# Side-chain substitutions in a minibinder against a Vibrio CHAD domain protein

The target is a CHAD domain-containing protein from Vibrio.

Target sequence: MASLAYQAHCAVVRNSLERTKQYDLLKNDIELVTFANQKIADQFRKVNNSQRKISPASKDDVIHTLRIKCKALRYLLECFSALYPAQQHKENVQQLKLLQDKLGNFNDTSTQIAFFTQLRKDKRYNKPDRQVLKSLIKQIKQAHEQSRQSTLLRLKSFDSFINDASTLEIYR

Starting minibinder: MSEEEDIEEREEKVEILEKLMREIIKRVVDKAFEELHEGRMSEEELKEYVLKAWEQLTRAARAALRL

Here is the predicted structure of the unmutated complex.
Amino acid sequence: MASLAYQAHCAVVRNSLERTKQYDLLKNDIELVTFANQKIADQFRKVNNSQRKISPASKDDVIHTLRIKCKALRYLLECFSALYPAQQHKENVQQLKLLQDKLGNFNDTSTQIAFFTQLRKDKRYNKPDRQVLKSLIKQIKQAHEQSRQSTLLRLKSFDSFINDASTLEIYR
Amino acid sequence: MSEEEDIEEREEKVEILEKLMREIIKRVVDKAFEELHEGRMSEEELKEYVLKAWEQLTRAARAALRL
């Protein structure tokens, strides 16, 4: 559910950029490219700093912080995609998407745990039904821990990608 | 309309949609317990039914926002 808000924000920004770029092509291209390079490079740095802090012992909110930063980076890459060589930029977006898929699964199960934990407290449910909800929550918690391990594994590959010297070359 | 106003409007739509989805899931859970109590659904089927409904509503919400 949180990812829907970020995706909606990206669509609004993309539409605004598409609407204006034809009117200011010559003068604003240099300023736009300089702005985009700086914002993308800065956001890559923020993502790298956040992902490097994650360990098997990390609390959920550290992982959720990385998810938020990856969404911001994804918005920037999608909004400015027309400025960059399509093949390398698309590869960078794909690497980010692979990590975002894992972070999304982790967030989905975290959201489910919070929702059903609160639902279980509702007076509408008698004691036997609350035990069924407790069993459901236990099943979701197991999936949540599996998603944590999957995320940690993906981060090993992502660390290699984001720290490769060539990854940011096109954003200079 | 400014970019900030467009973003604010979409955020309001997402908040409304999330509240609606929470209410729908509560109704799905209530229906699943009715089926369980009437012997038409097992505990395992109830859990699967609820989680599948969650997945379907999330997919529908993304489609409704054209994302």
């Amino acid at each position: 559910m949180a990812s829907l808000a970020y995706q909606a924000h990206c669509a609004v920004v993309r539409n605004s950029l598409e609407r204006t770029k034809q009117y200011d092509l010559l003068k604003n291209d240099i300023e736009l490219v300089t702005f985009a390079n700086q914002k993308i490079a800065d956001q890559f740095r923020k993502v790298n700093n956040s992902q490097r802090k994650i360990s098997p012992a990390s609390k959920d909110d550290v992982i959720h912080t990385l998810r938020i930063k990856c969404k911001a980076l994804r918005y920037l890459l999608e909004c400015f995609s027309a400025l960059y060589p399509a093949q390398q930029h698309k590869e960078n977006v794909q690497q980010l998407k692979l990590l975002q898929d894992k972070l999304g699964n982790f967030n989905d199960t975290s959201t489910q745990i919070a929702f059903f934990t609160q639902l279980r407290k509702d007076k509408r449910y008698n004691k036997p039904d609350r035990q069924v909800l407790k069993s459901l929550i236990k099943q979701i918690k197991q999936a949540h821990e599996q998603s944590r391990q999957s995320t940690l594994l993906r981060l090993k590959s992502f660390d290699s990608f984001i720290n490769d010297a060539s990854t940011l070359e096109i954003y200079r | 309309m400014s970019e900030e106003e467009d973003i604010e409007e979409r955020e309001e739509k997402v908040e409304i949609l999330e509240k609606l989805m929470r209410e729908i899931i509560k109704r799905v859970v209530d229906k699943a317990f009715e089926e369980l109590h009437e012997g038409r659904m097992s505990e395992e089927e109830l859990k699967e039914y609820v989680l599948k409904a969650w997945e379907q509503l999330t997919r529908a919400a993304r489609a409704a926002l054209r994302l």

All structures and binding changes described here were computed, not measured.

## 1. V14E+T58R

Relative to the starting design, V14E+T58R was predicted to bind better, and it became the current lead. On binder helix 2, T58 had made no steady contact. R58 formed a salt bridge with target D108, packed against it, and hydrogen-bonded to N105 and the G104 backbone. Arginine's long, positive side chain suits such an acidic, polar patch and probably drove the gain. On helix 1, V14E gave up packing on target L4. The pose also shifted, bringing binder E55 near the like-charged target D108.

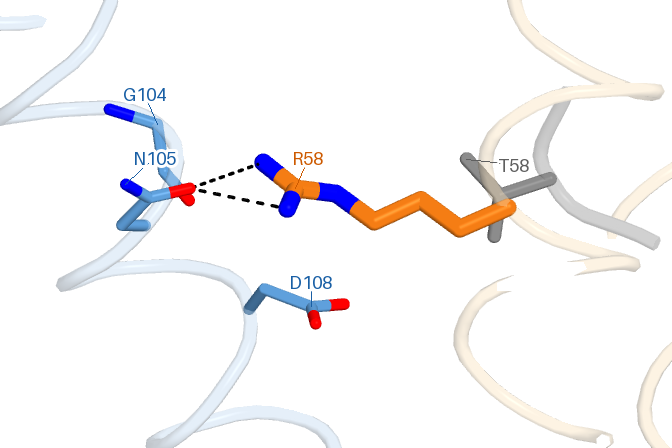
T58R beside target G104, N105 and D108, with the old side chain gray, the new one orange and target residues blue. Each close-up shows one of several predicted models, with close polar atoms joined by dashes; a bond that most other predictions lack is treated as absent in the text.

## 2. E9F+F33Y

Against the current lead, E9F+F33Y lost heavily in predicted binding. Both positions lie on helix 1. Binder E9 had no steady contact, whereas F33 packed among target Y125, D129, V132 and L133. The mutant could not be placed reliably, so any explanation is tentative: tyrosine's extra hydroxyl may fit poorly there.

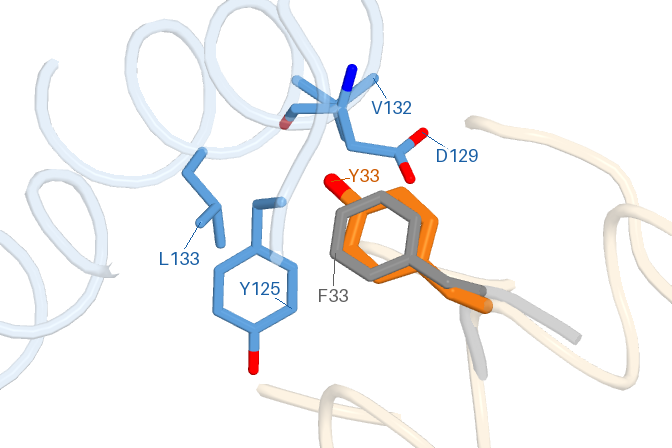
F33Y laid onto the earlier pose, with target Y125, D129, V132 and L133.

## 3. R10L+L67S

With R10L+L67S, the binder was expected to bind about as strongly as the current lead, which was kept. R10 on helix 1 had no steady partner, and leucine only grazed target S3. At the binder's tail, both leucine and serine brushed target L4. Binder E3 lost its packing on target H9 at no evident cost.

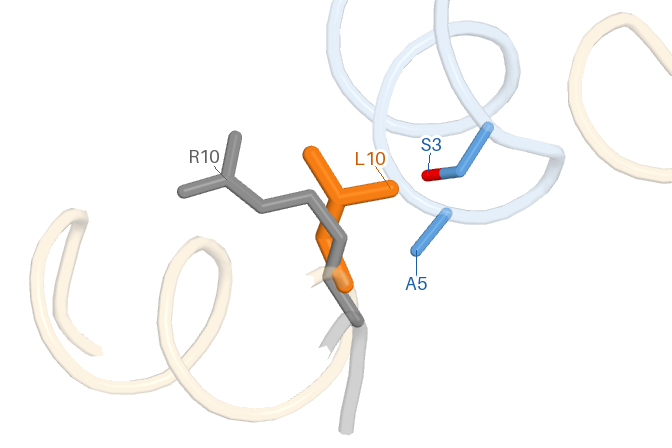
R10L near target S3 and A5.

## 4. E9D+L51F

E9D+L51F was a computed loss for binding. Binder position 9 held no steady contact with either acid. On helix 2, L51 had packed against target L136 and I140, but F51 merely skimmed Q112. The rigid ring apparently could not replace leucine's fit on these aliphatic side chains. Binder E3 again left target H9.

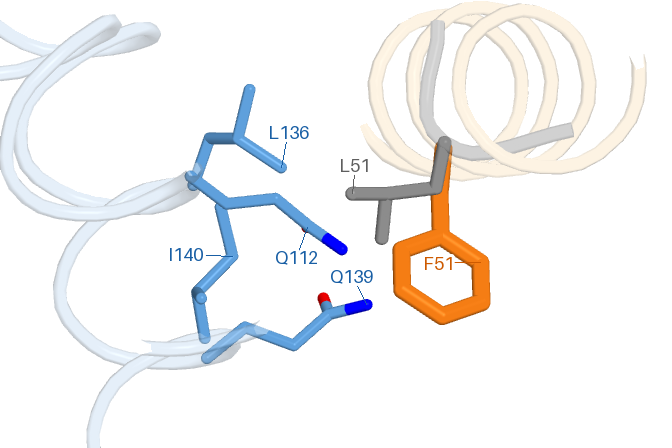
L51F among target Q112, L136, Q139 and I140.

## 5. K26F+V29F

The binder bearing K26F+V29F fell far below the current lead in predicted binding. On helix 1, K26 had rested on target F115 and L119, and F26 kept only L119. V29 had touched target L119 and Y125, while F29 reached F116, L119 and L133. The pose shifted, with binder F33 losing target L133 and binder E3 losing target H9. The added bulk may have displaced a well-fitted helix.

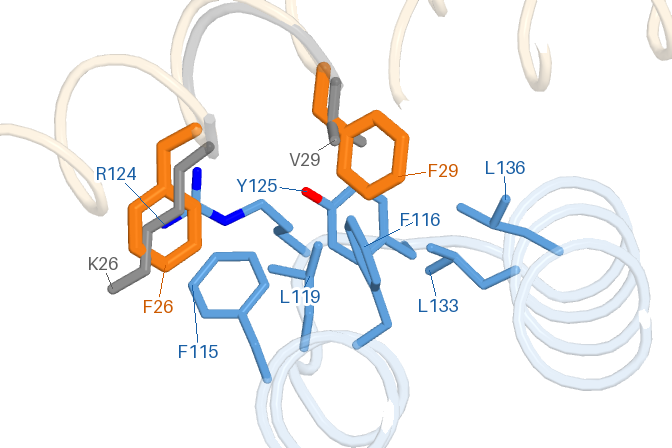
V29F and K26F with target F115, F116, L119, R124, Y125, L133 and L136.

## 6. K13H+V50Y

Compared with the current lead, K13H+V50Y was predicted to be far worse and gave no dependable pose. K13 on helix 1 had packed on target L4, and V50 on helix 2 on target F116. A large, polar-tipped ring could crowd the valine's hydrophobic site, although the two substitutions were not separated.

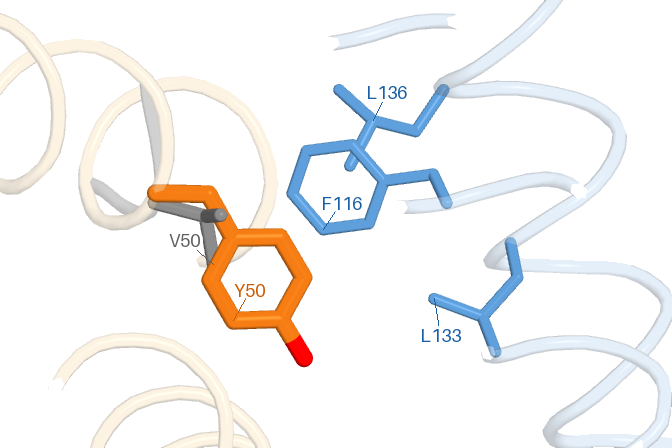
V50Y near target F116, L133 and L136.

## 7. H37F+R66K

Against the current lead, H37F+R66K lost by a wide margin in the predictions, and its placement was uncertain. H37 on helix 1 had hydrogen-bonded to target D129, which a phenylalanine side chain cannot do. R66 on helix 2 had no steady contact, making the histidine substitution the likelier cause.

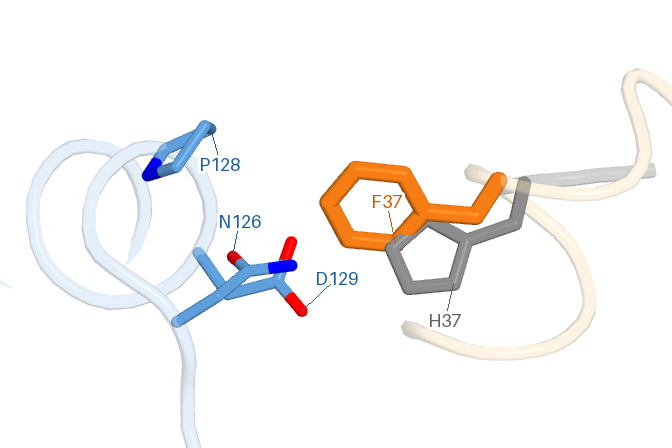
H37F laid onto the earlier pose, with target N126, P128 and D129.

## 8. F33R+L65Y

With F33R+L65Y, the binder was expected to bind much less strongly, and no reliable complex emerged. L65 on helix 2 had only grazed target Q7. Binder position 33 was the more plausible culprit: despite the nearby target D129, a charged arginine would be a poor replacement for a ring packed against Y125, V132 and L133.

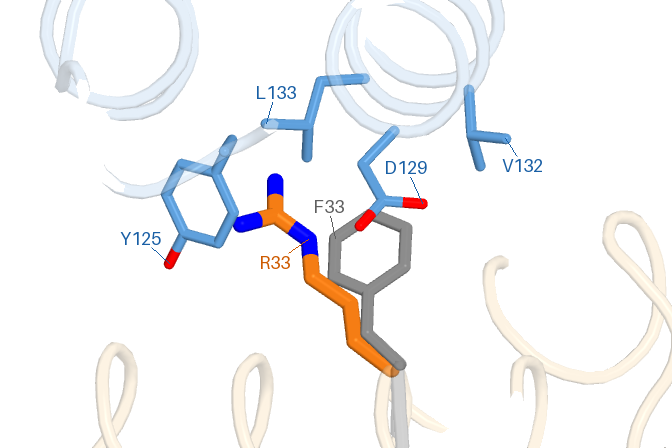
F33R laid onto the earlier pose, with target Y125, D129, V132 and L133.

## 9. D6S+I7F

D6S+I7F was a computed gain for binding and became the current lead. On helix 1, I7 had no steady contact. F7 packed on target K71, A72 and Y75, with a backbone hydrogen bond to Y75. In the preceding loop, D6 had brushed target A5, and S6 brushed Y75.

The pose shifted, and three salt bridges appeared: binder R10 to target E78, binder E11 to target K71, and binder E14 to target R67. Binder E3 left target H9. The new ring plausibly anchored this end of the helix where its charges met opposite ones, though D6S may have contributed.

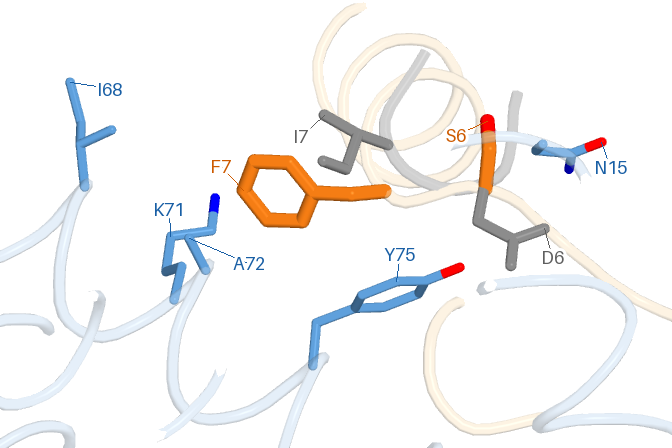
I7F and D6S, with the old binder laid onto the new pose, near target N15, I68, K71, A72 and Y75.

## 10. F7A+F33N

The binder bearing F7A+F33N greatly underperformed the current lead in the model and could not be positioned with confidence. Both aromatic contacts on helix 1 were stripped together, one at target K71, A72 and Y75 and the other around target V132. Small alanine and polar asparagine presumably could not cover these surfaces.

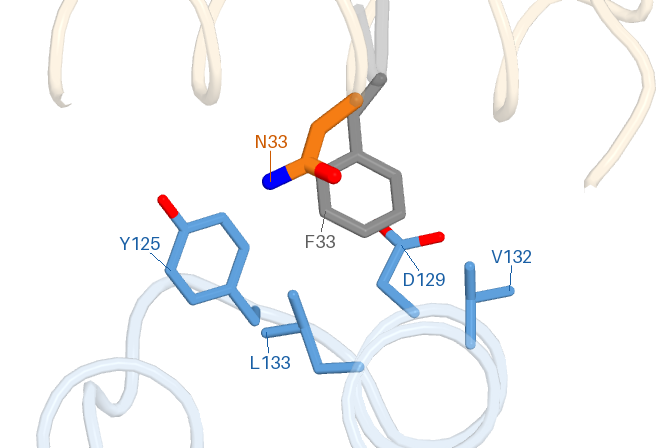
F33N laid onto the earlier pose, with target Y125, D129, V132 and L133.

## 11. I25S+E43I

Relative to the current lead, I25S+E43I was predicted to be roughly equivalent and was not carried forward. On helix 1, I25 had packed on target F115 and F116, and serine retained only F115. Binder W54 also lost target F116. On helix 2, I43 packed on target V132, as glutamate had. Either both positions were tolerant, or the more hydrophobic I43 offset the lost packing.

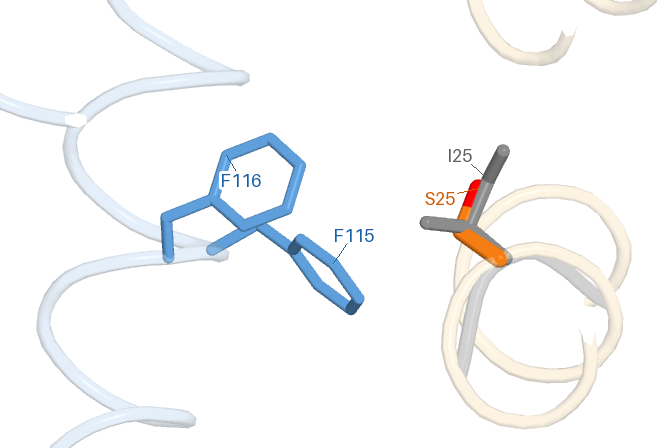
I25S beside target F115 and F116.

## 12. E43Y+R58A

Against the current lead, E43Y+R58A lost on predicted binding. Binder Y43 kept target V132 and added packing and a hydrogen bond to S135. However, A58 lost all of arginine's contacts with target G104, N105 and D108. That loss seemingly outweighed both the new contacts and the end of the like-charge approach between binder E55 and target D108.

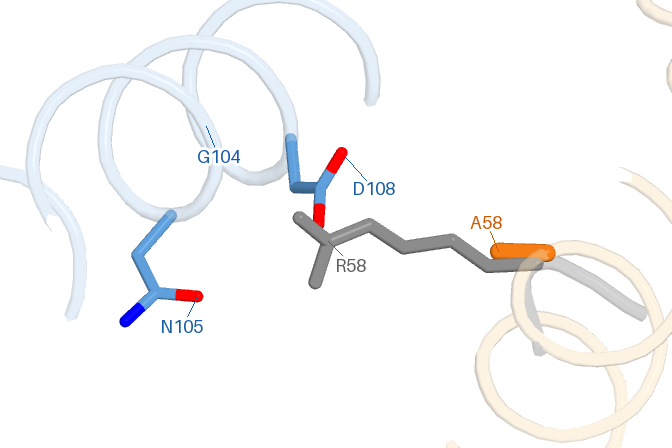
R58A beside target G104, N105 and D108.

## 13. K26E+R58F

With K26E+R58F, the binder was expected to bind less strongly. Binder E26 kept lysine's contact with target F115, added L119 and formed a salt bridge with R124. F58, with no charge or side-chain hydrogen-bond donor, held no steady contact. Binder R62 took over the salt bridge to target D108 and binder E55 no longer lay close to it, but this apparently did not replace R58's network.

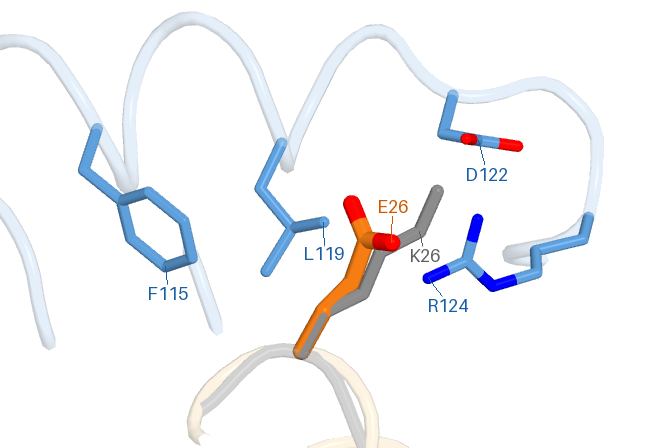
K26E with target F115, L119, D122 and R124.

## 14. M1S+F33L

M1S+F33L was a modelled loss for binding. At the binder's N-terminus, serine dropped methionine's faint contact with target Q7. L33 retained target Y125, D129 and V132 but no longer reached L133, and binder V29 lost target Y125. Meanwhile, binder E43 gained a hydrogen bond to target S135, and binder L46 packed on target V132. Thinner packing around position 33 may have mattered, but this pair could not establish that.

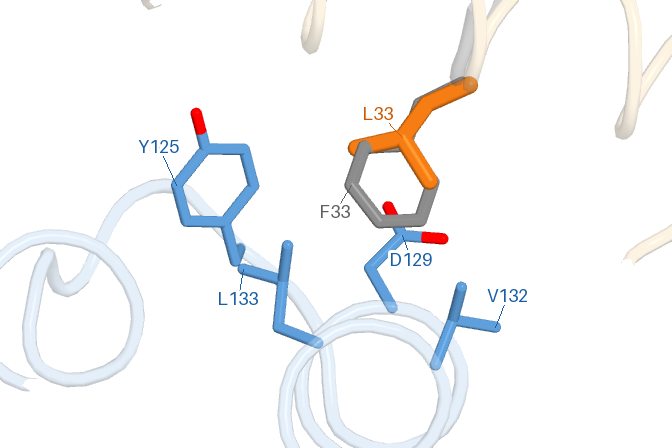
F33L among target Y125, D129, V132 and L133.

## 15. R10A+E11D

The binder bearing R10A+E11D underperformed the current lead in predicted binding. Binder R10 had packed on target Y75 and paired with E78, whereas A10 lay on L4 and A5. Binder D11, one carbon shorter than glutamate, lost the salt bridge to target K71. The pose shifted: binder F7 left target K71 and Y75 for H9, and binder E14 lost target R67. These contacts appeared to depend on one another.

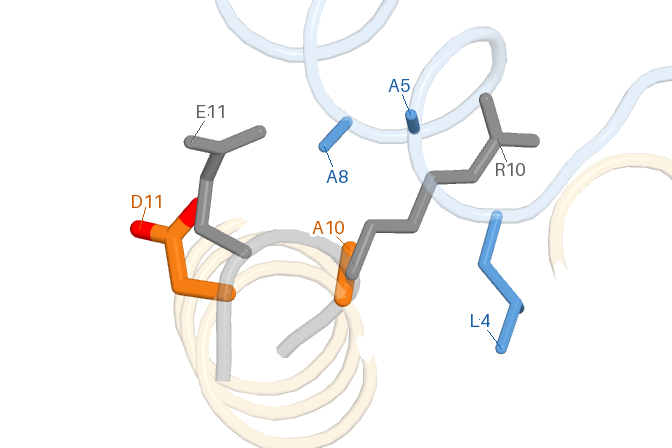
R10A and E11D, with the old binder laid onto the new pose, near target L4, A5 and A8.

## 16. R10M+R58K

Compared with the current lead, R10M+R58K was predicted to be worse. Binder M10 lost target Y75 and E78. Binder K58 preserved the packing and salt bridge with target D108, but not the hydrogen bonds to G104 and N105, so charge alone did not reproduce arginine's contacts. Either substitution could have been costly. R10L had been tolerated in mutant 3, but R10 then had no partner to lose.

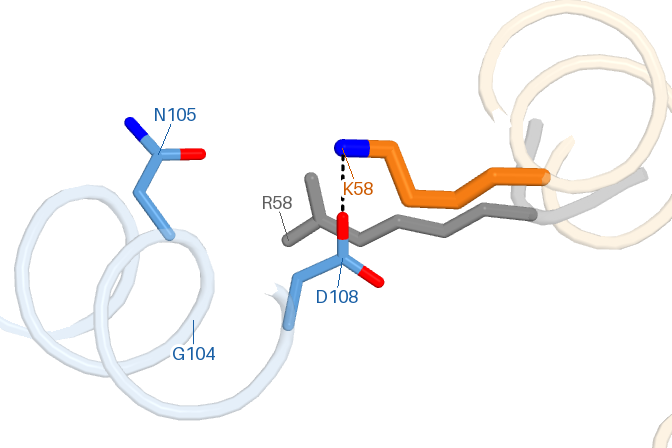
R58K beside target G104, N105 and D108.

## 17. F33L+L46A

Against the current lead, F33L+L46A roughly tied on predicted binding and was not adopted. On helix 2, alanine removed only L46's slight contact with target V132. As in mutant 14, binder L33 lost target L133, binder V29 lost target Y125, and binder E43 gained a hydrogen bond to target S135. Leucine could therefore serve at position 33 in this combination. The contacts did not explain why the two mutants fared differently.

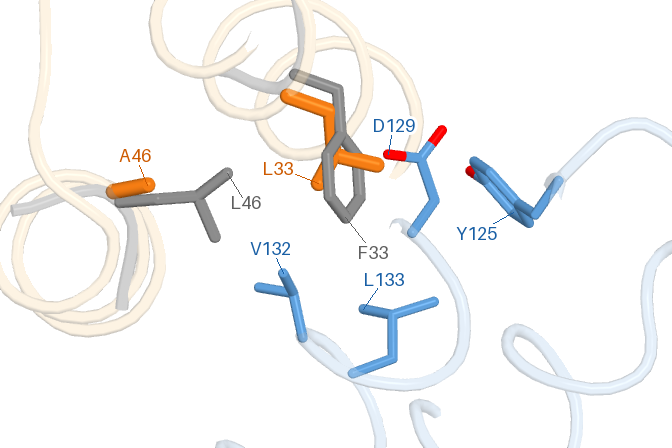
F33L and L46A with target Y125, D129, V132 and L133.

## 18. F7E+F33Y

With F7E+F33Y, the binder was expected to bind far less strongly, and its pose was unreliable. Glutamate at binder position 7 offered a charge complementary to target K71, but no ring to pack on A72 and Y75. F33Y had also featured in the steep predicted loss of mutant 2, which cast suspicion on the hydroxyl without isolating it.

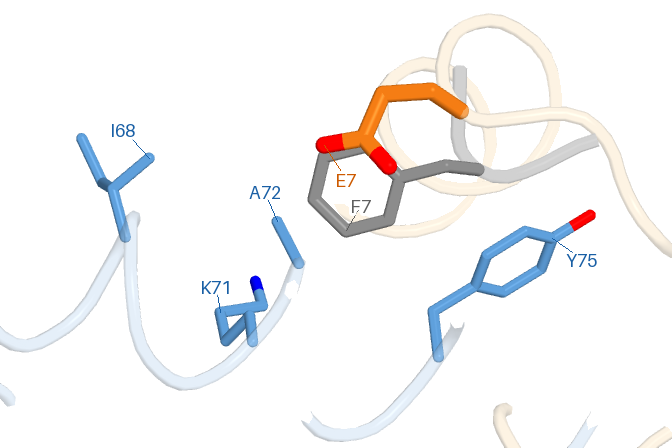
F7E laid onto the earlier pose, with target I68, K71, A72 and Y75.

## What the predictions favored

The best design was mutant 9, carrying D6S+I7F+V14E+T58R. It had a confidently modelled interface and was predicted to bind far better than the starting design.

Final minibinder: MSEEESFEEREEKEEILEKLMREIIKRVVDKAFEELHEGRMSEEELKEYVLKAWEQLRRAARAALRL

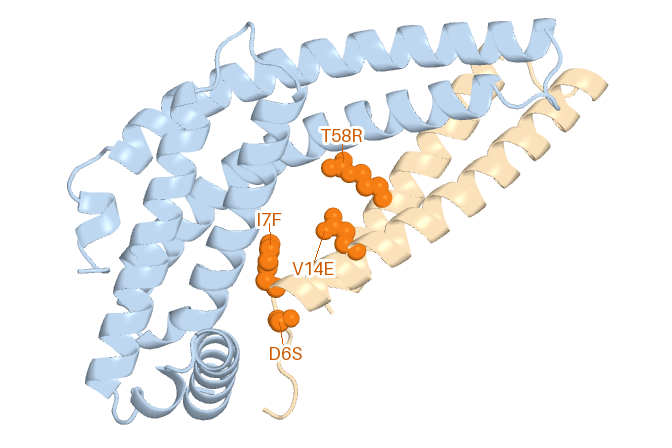
The final complex, with the target pale blue, the binder pale orange and side chains that differ from the start shown as orange spheres.

At the start of helix 1, the predictions favored an aromatic F7 against target K71, A72 and Y75. Long charged side chains supported it, with binder R10 facing target E78, and binder E11 and E14 facing target K71 and R67. On helix 2, arginine was preferred at position 58, where it engaged target G104, N105 and D108 together.

The hydrophobic surface around target F115, F116, L119, L133 and L136 suited compact binder residues V29, V50 and L51, alongside W54, which was never varied. Binder position 33 favored a nonpolar side chain, with phenylalanine safest and leucine tolerated in one pairing. Nearby, binder D30 paired with target R124, and binder H37 hydrogen-bonded to target D129. Binder positions 25, 43 and 46 appeared more forgiving.

Because substitutions came in pairs, the cautions remain inferences. The predictions disfavored aromatic rings at binder positions 29, 50 and 51, polar or charged groups at 33, loss of the ring at 7 or the hydrogen bond at 37, and replacement of the charged residues at 10, 11 and 58 once they had partners on the target.